Engineer: The target is the toxin SymE-like domain-containing protein from Xenorhabdus: MSLHVSFRHTDIGIPELILNGSALSDAGFTANELFHISQFSNGIIISLVDPDVDLVSLINEVEDNPYEGIDSIRENGELYIAGDWLTLSNLEEQPINIEMESGKIMLRPKLIDMPMI

The starting antibody Fv, numbered sequentially along each chain, is: VH: QVQLVESGGGVVRPGRSLRLSCAASGFIFRNRHFNWVRQAPGKGLEWVAYINKDGSEKYYRDSVKGRFTISRDDSKNTLYLQMNSLRTEDTAVYYCARQIRTDASGGYSIVIVDVWGLGTTVTVSS VL: DIVMTQSPLSLSVTPGEPASISCRSSQSLMLNDGLNGLDWYLQKPGHSPQLLIYLASYRLSGVPDRFSGSGSGTEYTLKISRVEAEDVGVYYCMQSKEIPLTFGQGTKLEIK

In silico complex, binder last:
């Protein structure tokens, strides 16, 4: 099972986070599936959207919250997110710890969960 | 309760101007996008104009470009359509319509027009 | 501009019977993620339009489950499994893939 995570920038400097690989589909993140993103100061949680959820209500809620997002898995199986807000995740240009379970992915910096105070 | 209420319609002669207003309540106005959509008597729906949440993008159907201006005032929770040089073919009921979108993928987004106003009637006749 | 074509333009249905409305687009409405930017609206007599189905097959909360949408690419269908008197009005499809947003001509549904 493979999972590739790439954090990069567009030509104009917008951060991009890209997840790809068979581990993604094995966890239920398949093409056209919707996902919800919650951003924290040290990481990102990505969750599949329940097919029974009121999607219009969810999108309205997310529109009011700058630390959340919603989108869909691309037809090629790629999970793609982008935007300046990604810099708040603290995932740029460093090793990422990935925890996966059915319908849920957590990304965090690999070595810095409890920094020296 | 989410609500959109249009006003400012009326009967005018060709060449005159009207300004339509759409008063919004029950949601955070500055976080939403909006459209104007019109319906001529006995006819179907026709998109007129769009404005995004920060007002940086505005689009118009070709037949109204240069005559109509969409705008928003977030301090008043109000959407506007300034209609200049009105023509008889502009006669319609005008609806404001709220648009939500996803944007986590940096421009590849799902767009949904989810809430419509009550409509206001514009009649342009000589 | 994406041209949306509905058929039939008028439909008369006995209560309790099914109804089917089709919508064709001049271009694929498939988005980059494989979802389809096709929505269905109902305009009841004397009312403004209301959203029923979005992304071809998602039913808005509060819309009865006798309404369903299907299709992809350039061909889409709205089905009502058992028509009721409250379902009368004009049904519009709309594409939300690109500006300008464009609508079908409408399908007027009446009860026999």
């Amino acid at each position: 099972m493979s999972l590739h995570v790439s954090f990069r920038h567009t030509d104009i400097g917008i951060p991009e986070l890209i997840l790809n690989g068979s581990a993604l589909s094995d966890a239920g993140f398949t093409a056209n599936e919707l996902f919800h993103i919650s951003q924290f100061s040290n990481g990102i949680i990505i969750s599949l959207v329940d097919p029974d959820v009121d999607l219009v209500s969810l999108i309205n809620e997310v529109e009011d919250n700058p630390y959340e997002g919603i989108d869909s898995i691309r037809e090629n199986g790629e999970l793609y997110i982008a935007g300046d807000w990604l810099t708040l995740s603290n995932l740029e240009e460093q090793p990422i710890n990935i925890e996966m379970e059915s319908g849920k992915i957590m990304l965090r910096p690999k070595l810095i969960d409890m920094p020296m105070i | 309760q989410v609500q959109l209420v249009e006003s400012g319609g009326g009967v005018v002669r060709p060449g005159r101007s009207l300004r339509l207003s759409c008063a919004a309540s029950g949601f955070i106005f500055r976080n939403r996008h909006f459209n104007w959509v019109r319906q001529a008597p006995g006819k179907g729906l026709e998109w007129v104009a769009y404005i995004n949440k920060d007002g940086s993008e505005k689009y118009y159907r070709d037949s109204v470009k240069g005559r109509f201006t969409i705008s928003r005032d977030d301090s008043k929770n109000t959407l506007y359509l300034q209609m200049n040089s009105l023509r008889t073919e502009d006669t319609a009921v005008y609806y404001c319509a709220r648009q939500i979108r996803t944007d986590a993928s940096g421009g590849y987004s799902i767009v949904i027009v989810d809430v419509w106003g009550l409509g206001t009637t514009v009649t342009v006749s000589s | 501009d994406i041209v949306m074509t509905q058929s039939p333009l008028s439909l008369s249905v006995t209560p309790g019977e099914p109804a089917s409305i089709s919508c064709r687009s001049s271009q694929s409405l498939m988005l980059n993620d494989g979802l389809n930017g096709l929505d269905w609206y109902l305009q009841k007599p004397g009312h403004s339009p209301q959203l029923l189905i979005y992304l071809a097959s998602y039913r808005l909360s509060g819309v009865p489950d006798r309404f369903s949408g299907s299709g992809s690419g350039t061909e889409y269908t709205l089905k009502i499994s058992r028509v009721e008197a409250e379902d009368v009005g004009v049904y519009y499809c709309m594409q939300s893939k690109e500006i300008p947003l464009t609508f079908g001509q409408g399908t007027k549904l009446e009860i026999k």

Analyst: All structures and binding outcomes here are computed predictions, with no experiment behind them.

Engineer: The first mutant changes heavy isoleucine 28 to arginine and heavy threonine 102 to isoleucine. Ile28 rests against target Asp64, and Thr102 against target Ile59 and Ile70. I only have budget for mutants that improve binding. Does it qualify?

Analyst: It doesn't; predicted binding falls sharply. The pose shifts, Arg28 makes a backbone hydrogen bond to target Asp64, and heavy Asn31 loses its bond to that residue. Ile102 keeps target Ile59 but loses Ile70. Either mutation could be responsible, and the starting design remains the reference.

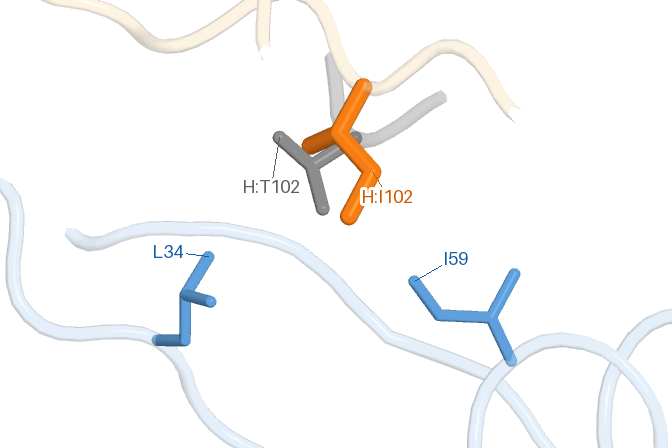
Heavy threonine 102 to isoleucine near target Leu34 and Ile59, with the old binder laid onto the new pose, the old side chain gray, the new one orange and target residues blue. Each close-up shows one of several predicted models, with close polar atoms joined by dashes; the discussion ignores those that don't recur across predictions.

Engineer: Heavy Arg98 hydrogen-bonds to target Asn60. Is arginine 98 to leucine expected to enhance or reduce affinity?

Analyst: Expected to reduce it greatly. No reliable pose emerges. Leucine cannot supply that hydrogen bond, which may be why.

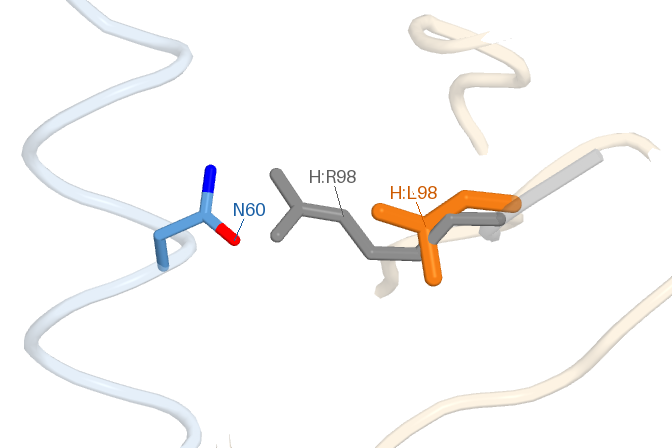
Heavy arginine 98 to leucine, beside target Asn60.

Engineer: Light Asp33 lies against target Ser72 and hydrogen-bonds to it, close to the like charge of target Asp71. Rate aspartate 33 to histidine for its effect on binding.

Analyst: Neutral, by the prediction. His33 only grazes target Asn32 and Ser72. Relief from repulsion may be offset by the lost hydrogen bond or the ring's bulk.

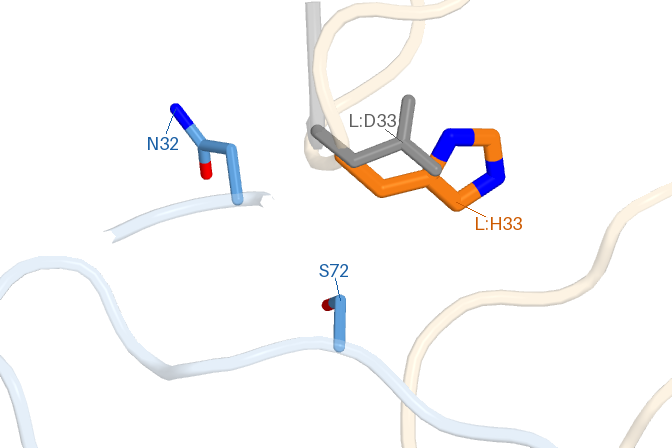
Light aspartate 33 to histidine near target Asn32 and Ser72, with the old binder laid onto the new pose.

Engineer: Back at heavy Ile28, against target Asp64, estimate whether isoleucine 28 to asparagine improves, impairs or maintains binding.

Analyst: It is predicted to maintain it. Asn28 hardly reaches Asp64, so close packing here seems dispensable.

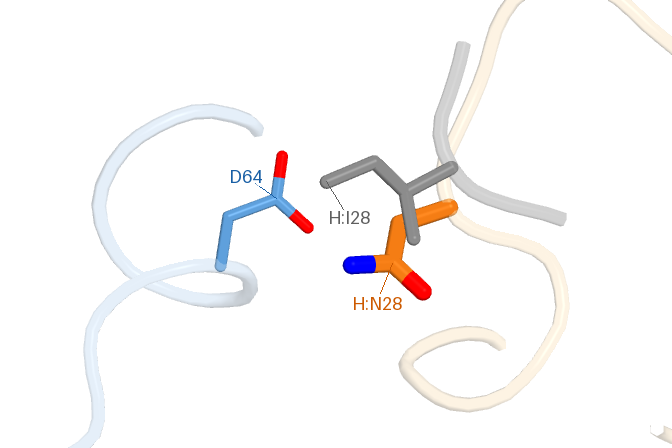
Heavy isoleucine 28 to asparagine, beside target Asp64.

Engineer: Heavy Tyr108 just brushes target Asp71. Would tyrosine 108 to phenylalanine tighten or loosen the grip?

Analyst: Neither, as modelled. Phe108 skims target Asp71 and Arg74, and the hydroxyl appears to add little in this design.

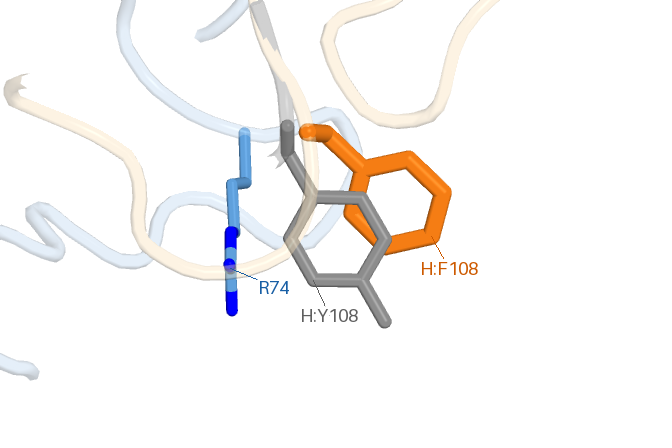
Heavy tyrosine 108 to phenylalanine, beside target Arg74.

Engineer: Next are heavy isoleucine 100 to valine and heavy isoleucine 110 to asparagine. Ile100 sits on Val56, Ile59 and Asn60 of the target helix, while Ile110 lightly touches target Leu34 and Ser72. Would you keep this mutant or drop it?

Analyst: Drop it; predicted binding suffers badly. The complex has no dependable pose. Both mutations remove hydrophobic surface from heavy CDR3, a plausible cause, but their effects cannot be separated.

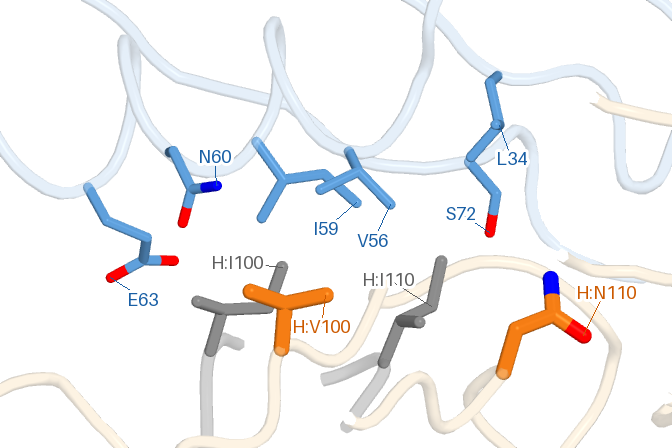
Heavy isoleucine 100 to valine and isoleucine 110 to asparagine, with target Leu34, Val56, Ile59, Asn60, Glu63 and Ser72.

Engineer: Heavy arginine 98 to tyrosine replaces a hydrogen-bond partner of target Asn60. Does that qualify for my budget?

Analyst: It doesn't; computed binding drops steeply, and the pose is uncertain. Neither leucine nor tyrosine substitutes, suggesting that arginine's reach or charge matters.

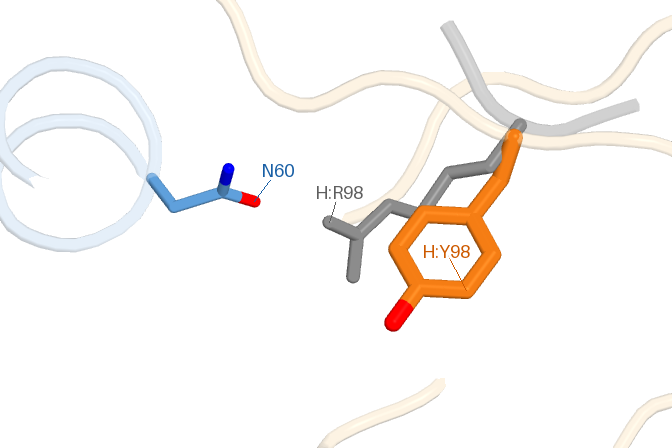
Heavy arginine 98 to tyrosine near target Asn60, with the mutant laid onto the reference pose.

Engineer: Take heavy isoleucine 112 to leucine with light asparagine 32 to aspartate. The isoleucine contacts target Val56, and the asparagine grazes target Arg74 and Glu75. Is the pair expected to enhance or reduce affinity?

Analyst: Expected to do neither. Heavy Leu112 only brushes target Val56 and Ile59, while light Asp32 forms a hydrogen bond with target Glu75, backbone to backbone. A small loss and gain may cancel.

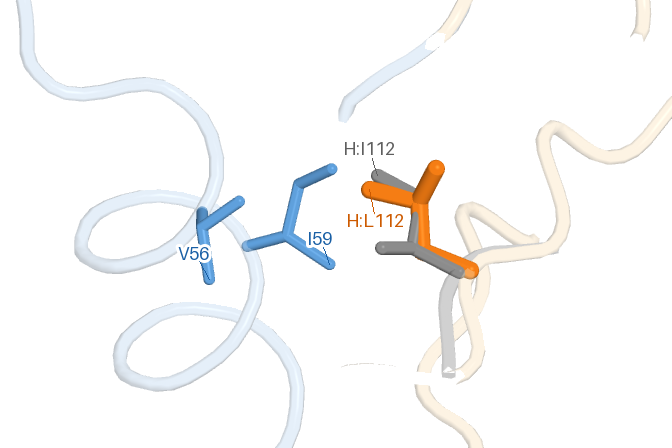
Heavy isoleucine 112 to leucine, beside target Val56 and Ile59.

Engineer: Light Leu60, in CDR2, also leans on target Val56. How do you rate leucine 60 to tryptophan?

Analyst: Very harmful to predicted binding. No trustworthy pose remains. The indole is probably too large for the space that leucine fills against the helix.

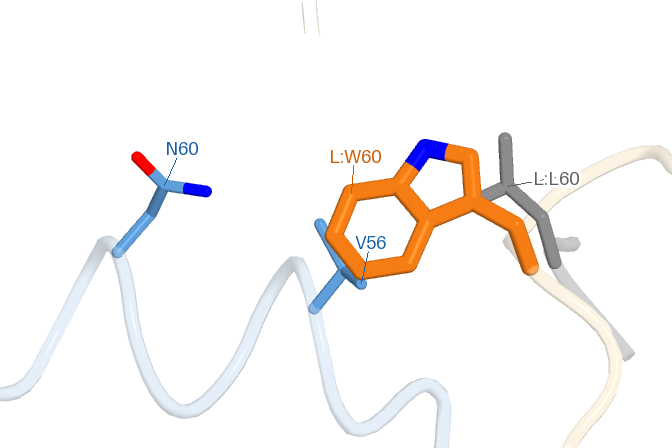
Light leucine 60 to tryptophan near target Val56 and Asn60, with the mutant laid onto the reference pose.

Engineer: Heavy Asp114 touches target Val56 and hydrogen-bonds to target Asn60. Estimate what aspartate 114 to proline does to binding.

Analyst: It is predicted to impair it severely, leaving the pose unresolved. Proline removes the carboxylate and may also distort the base of heavy CDR3.

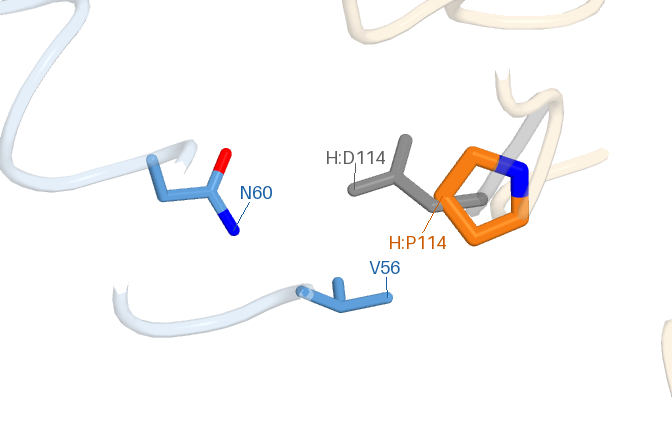
Heavy aspartate 114 to proline, beside target Val56 and Asn60.

Engineer: The reference is still the starting design, with light Asp33 bonded to target Ser72 and near target Asp71. Would aspartate 33 to alanine tighten or loosen the grip?

Analyst: Tighten it, as modelled, so this becomes the reference. Ala33 only skims target Asn32. The Ser72 bond goes, as do heavy Ala104's contacts with target Gly69 and Ala82. So do two like-charge pairings, the one with target Asp71 and another between heavy Asp103 and target Glu63. Histidine removes both without benefit, so alanine's small size may matter alongside the charge relief.

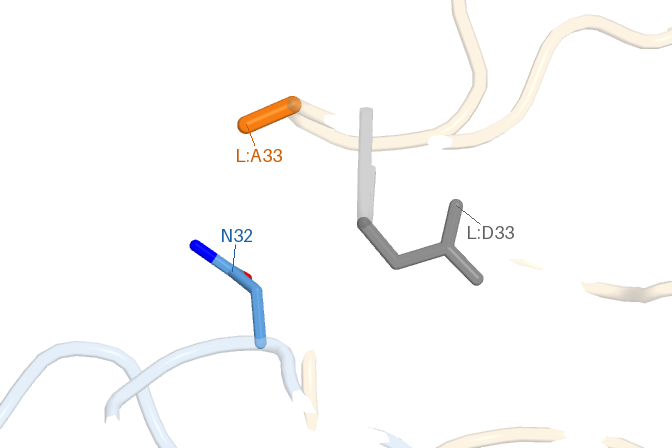
Light aspartate 33 to alanine near target Asn32, with the old binder laid onto the new pose.

Engineer: Now take heavy arginine 32 to leucine with heavy serine 105 to tyrosine. Arg32 hydrogen-bonds to the backbone and side chain of target Asn60 and forms a salt bridge with target Asp64. Ser105 bonds to target Asp71 through its own backbone and hydroxyl. Keep or drop?

Analyst: Drop it; computed binding suffers heavily, with no credible pose. Leucine cannot replace arginine's polar contacts, and tyrosine may crowd the target strand, but neither can be blamed alone.

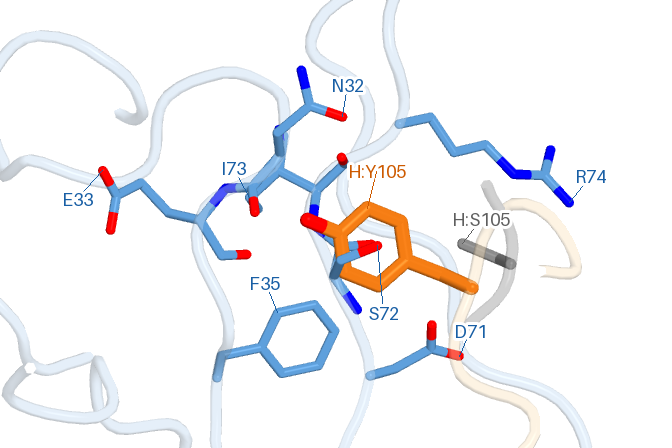
Heavy serine 105 to tyrosine near target residues including Asp71, Ser72 and Arg74, with the mutant laid onto the reference pose.

Engineer: At that same contact with target Asp71, does heavy serine 105 to methionine alone qualify for my budget?

Analyst: It doesn't; predicted binding is flat, so serine stays. Met105 keeps the backbone bond to Asp71, and heavy His33 gains a hydrogen bond to target Glu63. The hydroxyl seems replaceable.

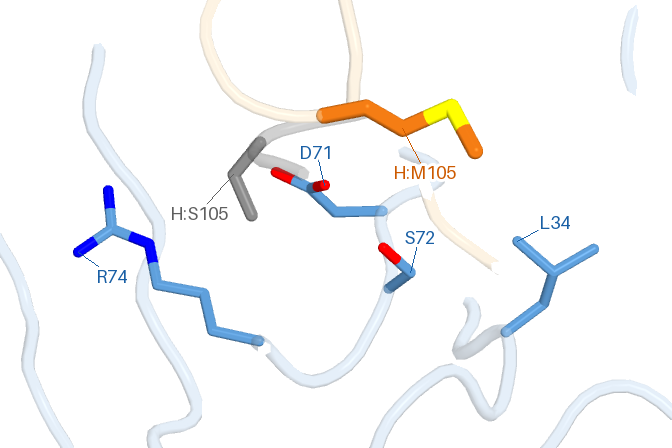
Heavy serine 105 to methionine, with target Leu34, Asp71, Ser72 and Arg74.

Engineer: Heavy Asp114 still bonds to target Asn60. Is aspartate 114 to tyrosine expected to enhance or reduce affinity?

Analyst: Expected to reduce it greatly. The antibody cannot be placed with confidence. Together with the proline result, this suggests a need for a compact hydrogen-bond acceptor.

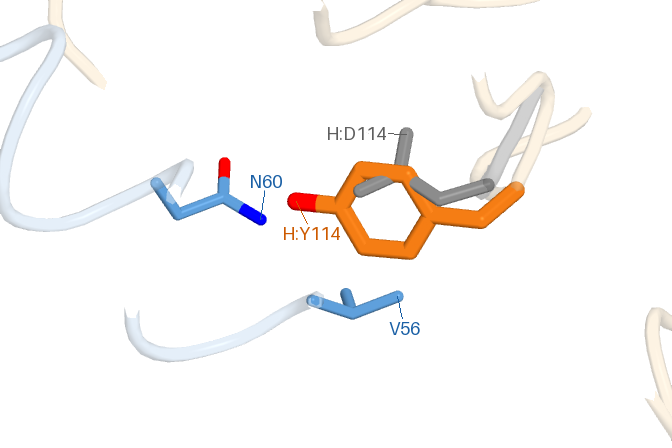
Heavy aspartate 114 to tyrosine near target Val56 and Asn60, with the mutant laid onto the reference pose.

Engineer: In the reference, heavy Ala104 scarcely reaches target Asp71 and Ser72. Rate alanine 104 to phenylalanine.

Analyst: Beneficial to predicted binding, and it becomes the reference. Phe104 presses against Leu34, Asp71 and Ser72 on the target's strands, probably covering surface that alanine leaves open.

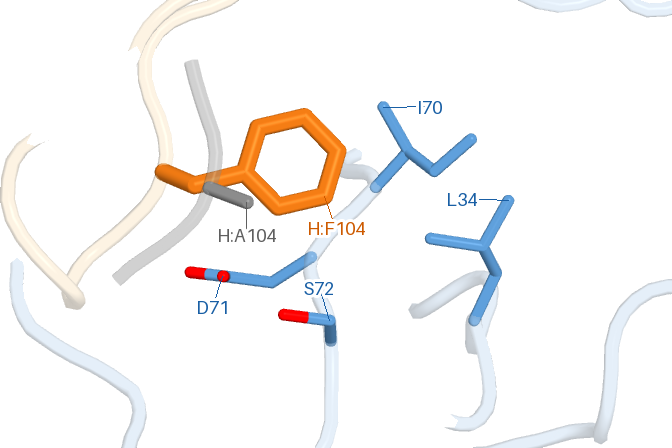
Heavy alanine 104 to phenylalanine, with target Leu34, Ile70, Asp71 and Ser72.

Engineer: Estimate the effect of heavy phenylalanine 104 to methionine with light glycine 34 to leucine. The ring has those strand contacts, while the glycine has no lasting contact with the target.

Analyst: The pair is predicted to improve binding, and both mutations join the reference. Heavy Met104 lies against target Ile70 and Asp71, and light Leu34 against target Asn32 and Glu33, though heavy Thr102 loses target Ile70. Broader coverage of the strands may explain the gain, but neither mutation can be credited alone.

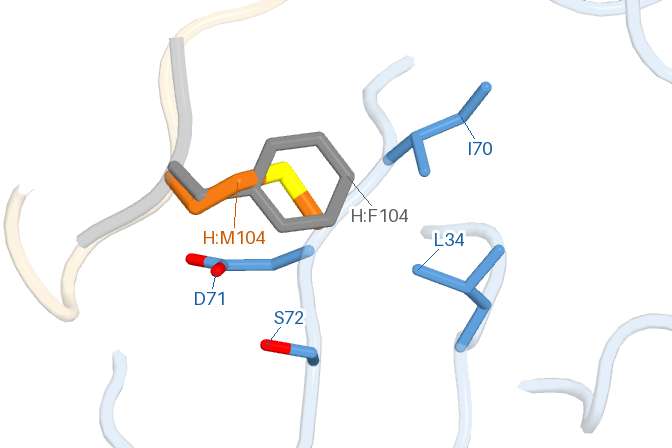
Heavy phenylalanine 104 to methionine, with target Leu34, Ile70, Asp71 and Ser72.

Engineer: Heavy Arg32 retains its bonds to target Asn60 and its salt bridge to target Asp64. Would arginine 32 to histidine tighten or loosen the grip?

Analyst: Loosen it, by the prediction, so arginine stays. His32 bonds to the Asn60 side chain but loses the backbone bond and salt bridge, and nearby packing rearranges. Histidine probably lacks the necessary length and charge.

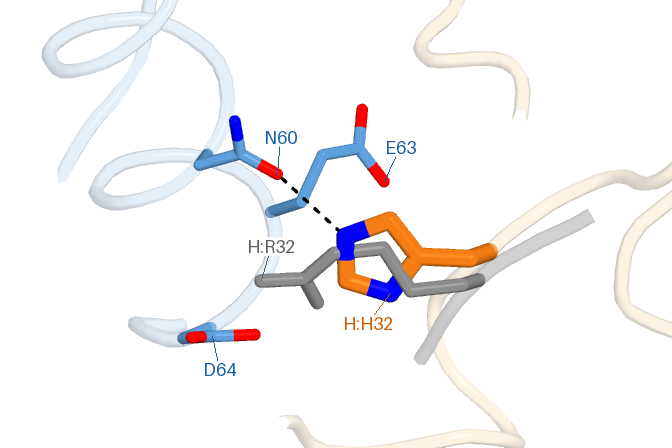
Heavy arginine 32 to histidine, with target Asn60, Glu63 and Asp64.

Engineer: Which design is best overall?

Analyst: The one carrying heavy alanine 104 to methionine, light aspartate 33 to alanine and light glycine 34 to leucine. Its modelled interface is confident, and its predicted binding is far better than the starting design's. Its sequence is: VH: QVQLVESGGGVVRPGRSLRLSCAASGFIFRNRHFNWVRQAPGKGLEWVAYINKDGSEKYYRDSVKGRFTISRDDSKNTLYLQMNSLRTEDTAVYYCARQIRTDMSGGYSIVIVDVWGLGTTVTVSS VL: DIVMTQSPLSLSVTPGEPASISCRSSQSLMLNALLNGLDWYLQKPGHSPQLLIYLASYRLSGVPDRFSGSGSGTEYTLKISRVEAEDVGVYYCMQSKEIPLTFGQGTKLEIK

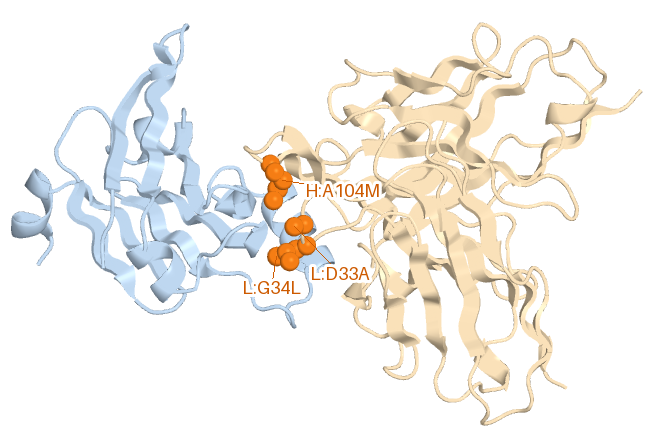
The whole final complex, with the target pale blue, the antibody pale orange and side chains that differ from the start as orange spheres.

Engineer: What does this target want from a binder?

Analyst: At the target helix, the predictions favor keeping heavy Arg32, Arg98 and Asp114 as polar partners for target Asn60, with Arg32 also pairing with target Asp64. Beside them, heavy Ile100 and Ile112 and light Tyr54, Tyr58 and Leu60 cover the hydrophobic patch of target Leu55, Val56 and Ile59.

The room for gains appears to lie along the target's strands. There the predictions favor a small, uncharged residue at light 33 and a larger hydrophobic one at heavy 104, best as methionine together with leucine at light 34. Heavy 28, 105 and 108 each tolerate a substitution without benefit.

They argue against an acid at light 33 near target Asp71, a bulky ring at light 60, trimming heavy Ile100 and Ile110 together, and replacing the charged residues around target Asn60.